Biochemist: The target is the L-fucose operon activator of Haemophilus influenzae.

Target sequence: MNYRDELILQWVNQQGKASVIELAQHCDISVETIRRDLNKLANKGLLHRTHGGAVSNKTKDLGSFFQTRKHINATAKRHIAQKALDLLYENAVIGLDASSTSWYFAYLMPDIPCTVVTNSMFNINALVNKSNVKTIVTGGVYSAKYEAFYGPLSEYLLQRLHINFSVFSCSGIDKNGNIWESNELNASLKRKMMEASERAYLLIDSSKFEKTSLIQLADLSKINTIFSDRSLPDNLQKYCEQHDIMTVL

Starting minibinder: MRSVLEAFREALAAFLAEHGGPVAALVSLNPEDNPDEYRFYFWRADDGDLDDLDGATVYRYPR

Backbone model:
């Protein structure tokens, strides 16, 4: 393995992922050379190739930074969140995960008397000036990548709460009705939030249909309603009908 | 004025510069408890759980 291969791997492992453009700039070489190098390293199993870059094998995290995810499919995420606002009622206790789609829900929600439980500093930032919304922040071990809290302290708090409904997203749903997440910390926290909730609502844009990621989060049968921008593929729609899962477009 | 997220990031940077990471935190935003300020309680995550907040480093920011 040559010196350039080591630089690429070090950067990808430090950042969790990197685009071809970022790597070309960091290594001061052409984009075409980076593409060839990434293919070679992926063939050796030293990283995972993506469409426009690579993801680390060592970080156990296939997710992107929140600021990047906020802008991907933003129109669809906003519309999905807008529809989910119909779930709101006064004095509800609502769980929100650290997803960018749930952030649109927090951003758009009216200033009504309710309680929001979240692990996300972005959600906190969206809610803090809504004086009728009481925000409970889980606390815990902080992730700068997701700007959110994780770990046993966060999960301990969730175990002691009764949540009327949770709003969350995911990295994908596969053809068999499995929900996928990009890393174990996110998956573990979301499972605890769902367990604490009377109802679980999945907000997912169609780019996530028939996708897998690193960790199976849960089975779709654990979801009460899916909010999306497009009809589910036929097999998943039949799955939802069989398990009494509502879908809203 | 500075958002709560910007205040949190500033406090986190100060904590990391003095103590290093990994970081665990609690955030107090409730005006009934602290009407004039946000409070951020930080500690190193590898020091274990806190029994109370006396072991945390506290950063205070006006609302």
């Amino acid at each position: 393995m040559n010196y350039r291969d080591e630089l690429i791997l070090q950067w990808v492992n430090q950042q969790g992922k990197a685009s071809v453009i970022e790597l070309a700039q960091h290594c001061d070489i052409s984009v075409e050379t980076i593409r060839r190098d990434l293919n070679k390293l992926a063939n050796k199993g030293l990283l995972h190739r993506t469409h426009g870059g690579a993801v680390s094998n060592k970080t156990k995290d296939l997710g992107s930074f929140f600021q990047t995810r906020k802008h991907i499919n933003a129109t669809a995420k906003r519309h999905i969140a807008q529809k989910a606002l119909d779930l709101l009622y006064e004095n509800a206790v609502i769980g929100l995960d650290a997803s960018s789609t749930s952030w649109y829900f927090a951003y758009l929600m009216p200033d009504i008397p309710c309680t929001v439980v979240t692990n996300s500093m972005f959600n906190i930032n969206a809610l803090v000036n809504k004086s009728n919304v009481k925000t409970i922040v889980t606390g815990g071990v902080y992730s700068a990548k997701y700007e959110a809290f994780y770990g046993p302290l966060s999960e301990y708090l969730l175990q002691r709460l009764h949540i009327n409904f949770s709003v969350f997203s995911c990295s994908g749903i596969d053809k068999n009705g499995n929900i996928w997440e990009s890393n174990e910390l996110n998956a573990s926290l979301k499972r605890k939030m769902m367990e604490a909730s009377e109802r679980a609502y999945l907000l997912i844009d169609s780019s996530k249909f028939e996708k897998t990621s690193l960790i199976q989060l849960a089975d779709l049968s654990k979801i009460n309603t899916i909010f999306s921008d497009r009809s589910l593929p036929d097999n998943l729609q039949k799955y939802c009908e069989q398990h009494d899962i509502m879908t809203v477009l | 004025m500075r958002s709560v997220l910007e205040a949190f990031r500033e406090a986190l940077a100060a904590f990391l510069a003095e103590h290093g990471g990994p970081v665990a935190a609690l955030v107090s935003l409730n005006p009934e408890d602290n009407p004039d300020e946000y409070r951020f309680y930080f500690w190193r995550a590898d020091d274990g759980d806190l029994d109370d907040l006396d072991g945390a480093t506290v950063y205070r920011y006006p609302r």

All structures and binding outcomes here are computed by a model, not measured.

The first candidate combines A24L, A25S and V27Q. What happens?

Structural biologist: In the binder's first strand, A24 grazes target G140 and V141, A25 pairs backbones with G140, and both A25 and V27 touch target F149. The candidate scores below the start. Those contacts survive, while L24 reaches target L153 and Q27 target M121, so contacts don't explain the drop.

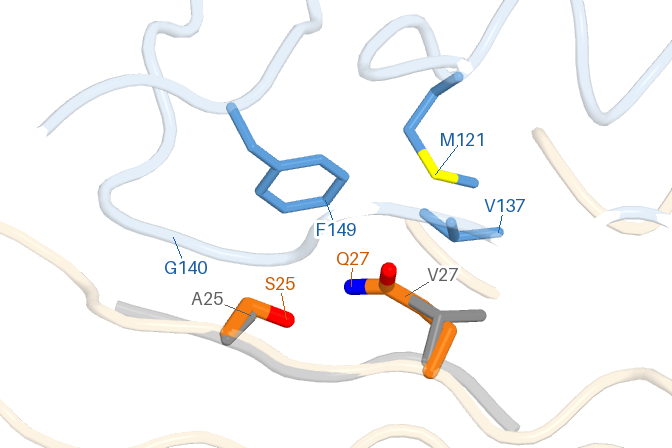
A25S and V27Q near target M121, G140 and F149, with old side chains gray, new ones orange and target residues blue. In every panel, a dashed line is a polar contact in that particular model; only those that persist from model to model count as bonds in the text.

Biochemist: What about A14E, P22E and L26Q?

Structural biologist: Helix residue A14 and loop residue P22 have no steady partners, while strand residue L26 brushes target T138, G139 and L153. Predicted binding is much stronger, and this becomes the parent. E14 stays free, E22 lies against target V141, and Q26 hydrogen-bonds to target V137's backbone. That amide may secure the strand, though no replacement is isolated here.

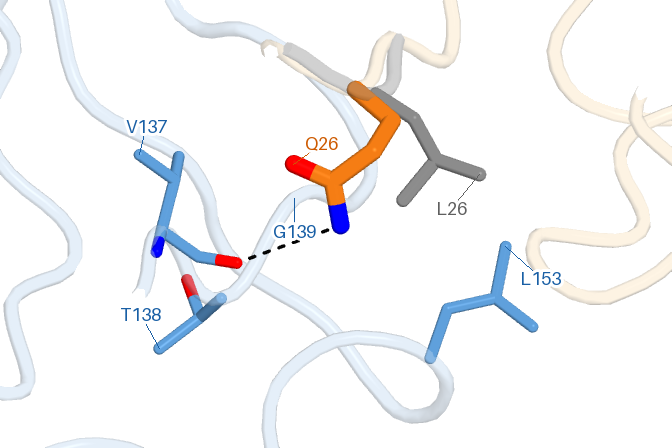
L26Q with target V137, T138, G139 and L153.

Biochemist: And S3L, R9H and A24W?

Structural biologist: S3 hydrogen-bonds to target N125, R9 forms a salt bridge with target E147, and A24 skims target G140 and V141. This scores far below the parent. W24 gains target L153, but L3 loses the hydrogen bond and H9 trades the salt bridge for a hydrogen bond. The polar losses may outweigh the added packing.

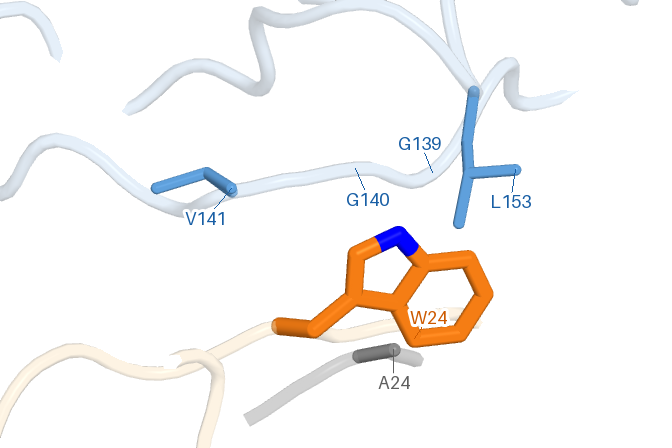
A24W beside target G140, V141 and L153.

Biochemist: How does L12Y fare?

Structural biologist: L12, on the helix, rests against target Y142. The replacement is expected to help slightly and is carried forward. Tyrosine keeps that contact and adds target A144, probably through its longer reach.

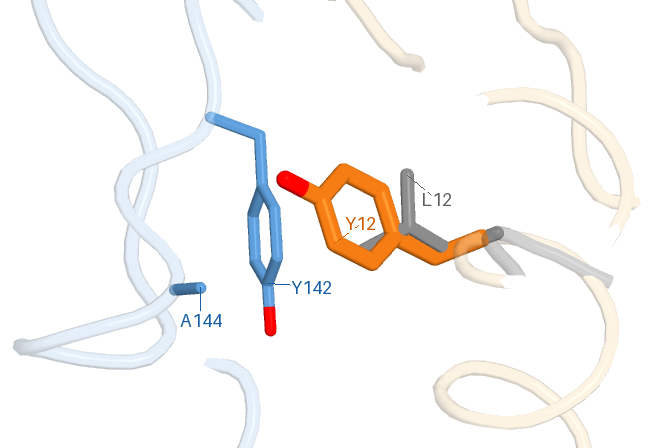
L12Y with target Y142 and A144.

Biochemist: What do Y12V, E22P and Q26L do?

Structural biologist: Y12 touches target Y142 and A144, E22 meets target V141, and Q26 bonds to the target backbone at V137 and T138. The candidate is predicted to bind far worse. V12 keeps only Y142, P22 loses contact, and L26 leans on target L153 instead. Leucine's side chain cannot hydrogen-bond, which may be part of the cost.

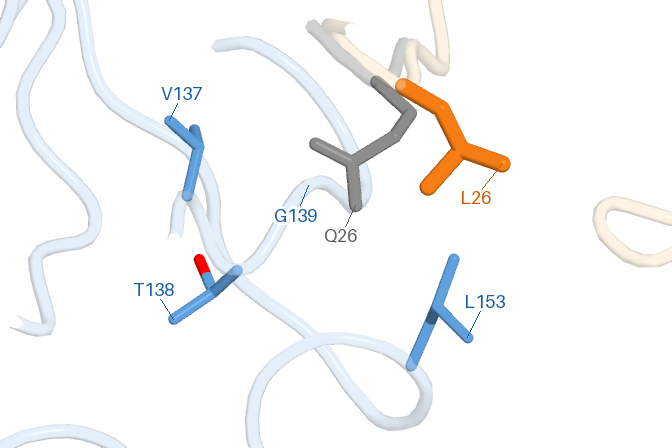
Q26L near target V137, T138 and L153.

Biochemist: And L5V alone?

Structural biologist: Helix residue L5 nestles against target M121, F122 and N125. Predicted binding is essentially unchanged, so the parent stays. Valine loses F122 but retains the others, including a backbone hydrogen bond to N125, suggesting that the F122 contact is dispensable.

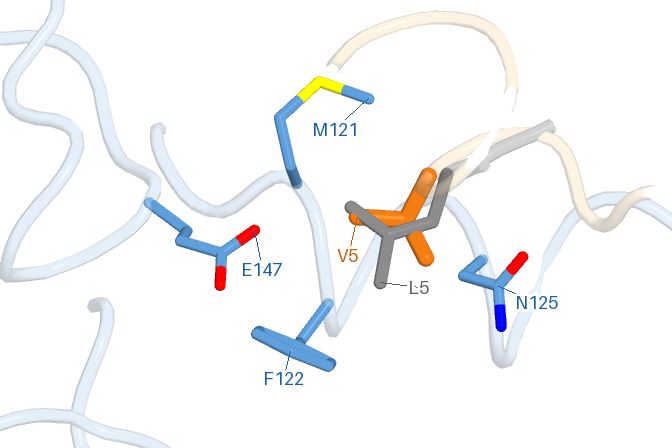
L5V with target M121, F122 and N125.

Biochemist: What of R9T, L29Y and Y38V?

Structural biologist: R9 pairs with target E147, loop residue L29 touches target I124, T135 and V137, and Y38, on the second strand, covers target V128. Together the replacements are expected to hurt. Y29 meets V128 and hydrogen-bonds to T135, but the shorter T9 and V38 hardly reach their partners, plausibly a poor trade.

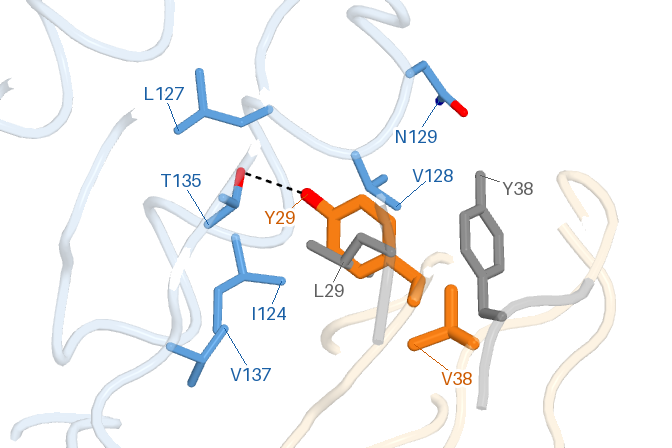
L29Y and Y38V around target I124, V128 and T135.

Biochemist: How about M1R, A7L and D46A?

Structural biologist: A7 is on the helix, the others are in loops, and none steadily contacts the target. This scores slightly above the parent and replaces it. The new residues make no steady contact either, but binder D51 gains a salt bridge with target R160, and binder L50 reaches target G139. Any benefit seems indirect.

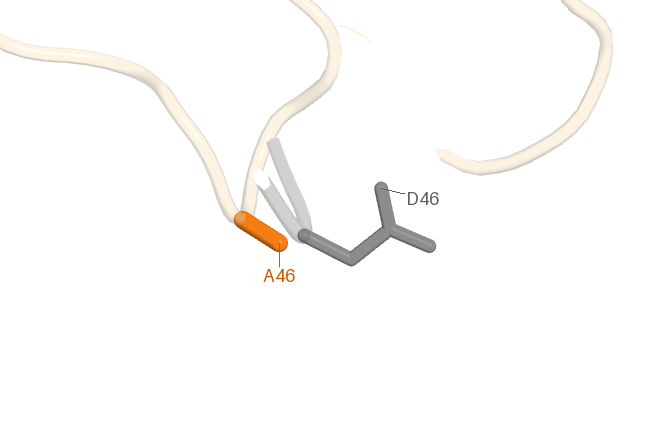
D46A, with no target residue close enough to draw.

Biochemist: What happens with Q26I?

Structural biologist: Q26 hydrogen-bonds to target V137's backbone. With isoleucine, predicted binding is weaker. I26 finds no steady partner, binder V27 leaves V137, and binder N30 loses its bond to target T135. This single replacement supports the idea that the amide holds the strand in place.

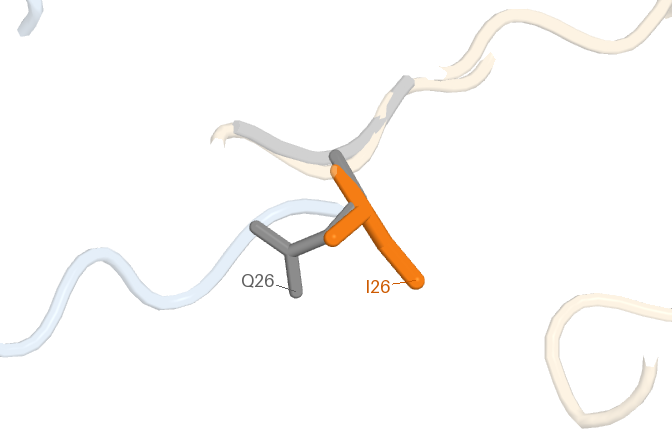
Q26I, with the parent overlaid on the new pose and no target residue close enough to draw.

Biochemist: And V27F, L50W and D51W?

Structural biologist: V27 contacts target V137, while in a binder loop L50 touches target G139 and L153 and D51 pairs with target R160. The candidate scores far below the parent. The model cannot place it reliably, so its contacts are unknown. The large rings may not fit, and tryptophan cannot supply aspartate's charge.

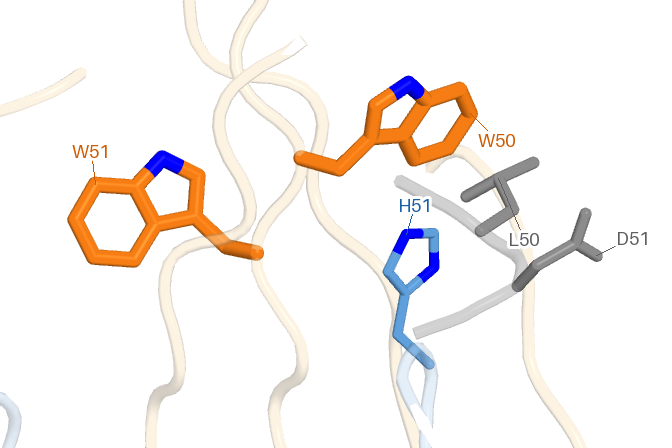
L50W and D51W near target H51, with the parent overlaid on the new pose.

Biochemist: What does V23E do?

Structural biologist: V23, in the first strand, pairs backbones with target Y142. The replacement is expected to hurt greatly. That bond disappears, E23 makes only glancing contacts, and binder L5 and E22 lose target M121 and V141, respectively. Valine favors strand geometry, so glutamate may unsettle the pairing even though the bond involves only backbone atoms.

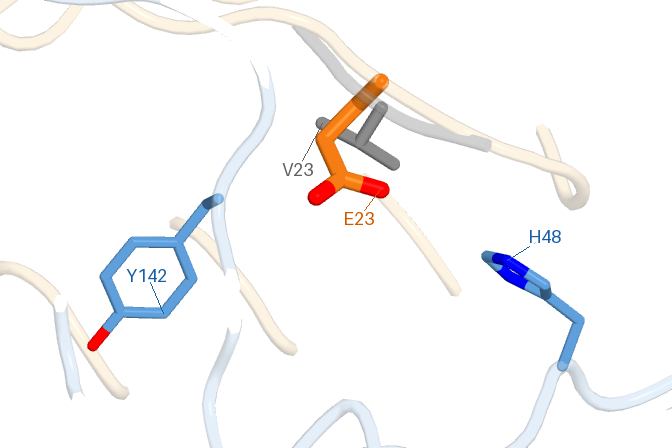
V23E near target H48 and Y142, with the parent overlaid on the new pose.

Biochemist: What about S3N, R9W and L50H?

Structural biologist: S3 bonds to target N125, R9 to target E147, and L50 touches target G139 and L153. This is predicted to bind worse. N3 merely rests against N125, W9 hydrogen-bonds to E147 and meets target H26 and A144, and H50 disengages. The salt bridges to target E147 and R160 vanish, which probably contributes.

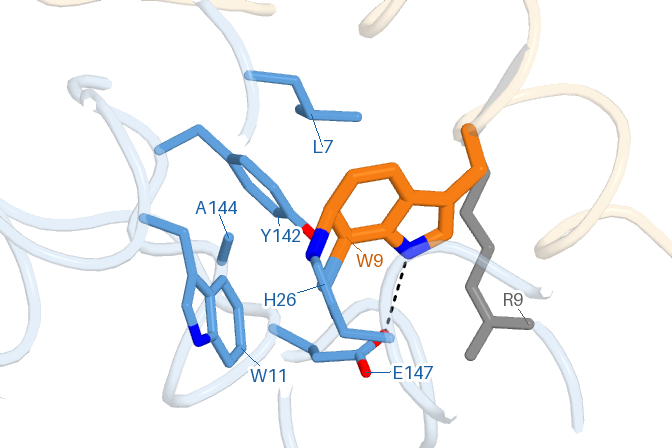
R9W near target H26, A144 and E147, with the parent overlaid on the new pose.

Biochemist: And E22F, V23M and V27W?

Structural biologist: The old residues engage target V141, Y142 and V137, respectively. Predicted binding is much weaker. The binder sits differently, with F22, M23 and W27 pairing backbones with target G140, G139 and T135. The larger side chains find new packing, but apparently at the expense of the original strand alignment.

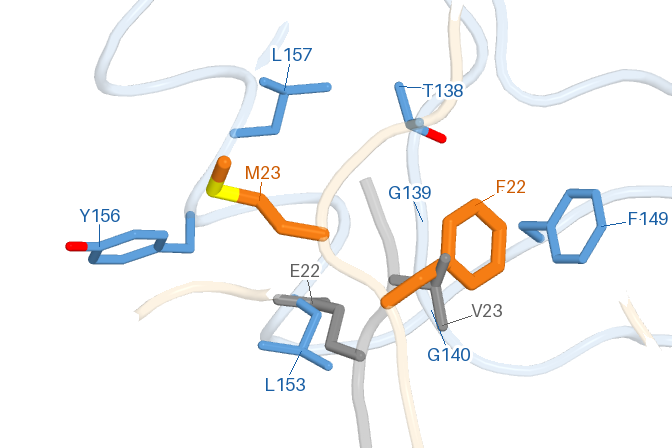
V23M and E22F near target G139, G140 and Y156, with the parent overlaid on the new pose.

Biochemist: How do V4F, V27Y and D51Y fare?

Structural biologist: Helix residue V4 touches target V128 and bonds through its backbone to target N125; V27 meets target V137, and D51 target R160. The score falls far below the parent's. No trustworthy placement emerges, so contacts cannot explain it. Every candidate with an aromatic residue at 27 scores poorly, hinting at limited room, though each carries other replacements.

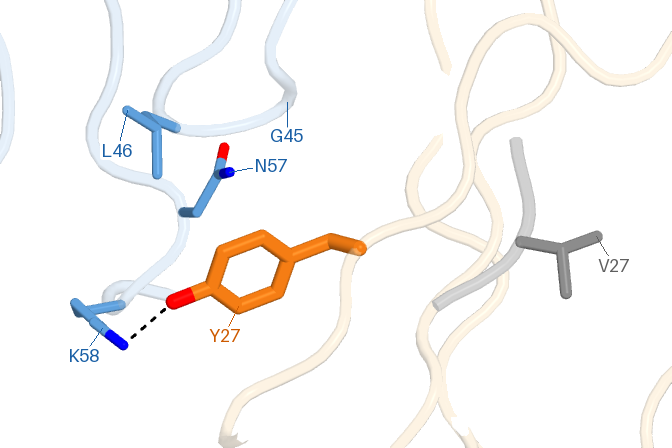
V27Y near target G45, L46, N57 and K58, with the parent overlaid on the new pose.

Biochemist: What about R9K?

Structural biologist: R9 forms the salt bridge with target E147. The candidate scores about level with the parent, which is retained. Lysine preserves the bridge, suggesting that positive charge matters more than arginine's shape.

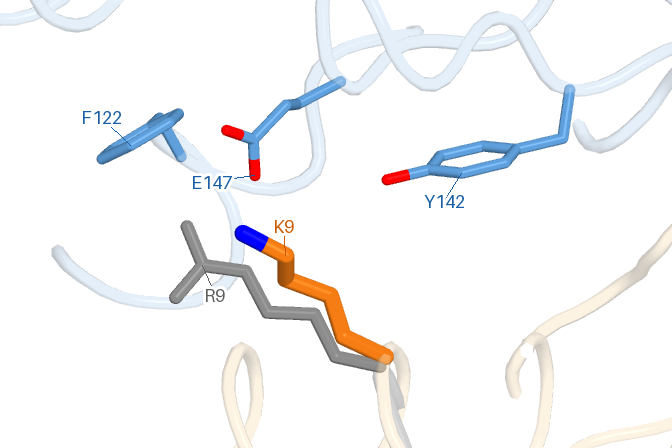
R9K with target F122, Y142 and E147.

Biochemist: And L5T, F8M and R9L?

Structural biologist: Along the helix, L5 touches target M121, F122 and N125, F8 sits among target M121, Y142 and F149, and R9 pairs with target E147. These replacements are expected to hurt. The partners remain, but T5 loses the backbone bond to N125, L9 cannot form a salt bridge, and binder D51's bridge goes too. Keeping the same neighbors seems insufficient without matching their chemistry.

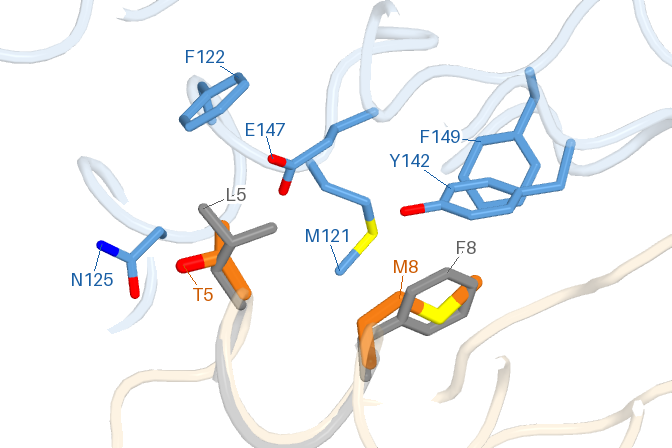
L5T and F8M near target M121, N125 and F149, with the parent overlaid on the new pose.

Biochemist: What does V4Y do?

Structural biologist: V4 contacts target V128, and its backbone bonds to target N125. Predicted binding is about the same, and the parent stays. Tyrosine keeps both and adds target M121 and I124, perhaps offset by binder Y12 losing target A144 and binder D51 losing target R160.

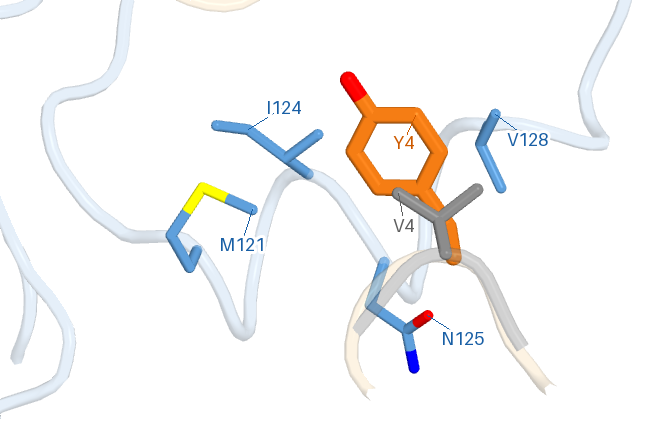
V4Y near target M121, I124, N125 and V128, with the parent overlaid on the new pose.

Biochemist: Which design is best overall?

Structural biologist: The one carrying M1R, A7L, L12Y, A14E, P22E, L26Q and D46A. It is predicted to bind far better than the start, with a confidently modelled interface.

Final sequence: RRSVLELFREAYAEFLAEHGGEVAAQVSLNPEDNPDEYRFYFWRAADGDLDDLDGATVYRYPR

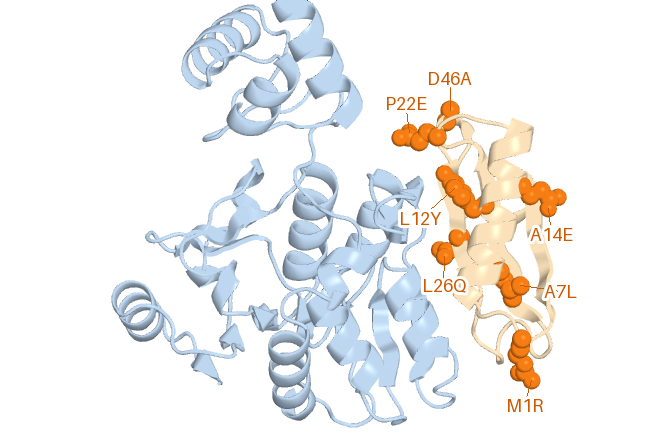
The final complex, with the target pale blue, the binder pale orange and side chains differing from the start as orange spheres.

Biochemist: So what does this target want from a binder?

Structural biologist: The predictions favor a strand whose positions 23 and 25 pair backbones with target Y142 and G140, with valine at 23 and glutamine at 26 to hydrogen-bond to target V137's backbone. Compact V27 and the contact from E22 accompany that arrangement.

On the binder helix, they favor hydrophobic residues at 4, 5 and 8 against the target surface around M121, V128 and F149, with some freedom of size at 4 and 5. A positive charge at 9 suits target E147, and tyrosine at 12 offers a slight edge. Binder S3, L50 and D51 add a hydrogen bond, packing and a salt bridge, though none is tested alone.

The clearest things to avoid are glutamate at 23 and a hydrophobic substitute for Q26. Bulky residues at 24 or 27 and loss of charge at 9 or 51 also look unfavorable, but that evidence comes only from combined replacements.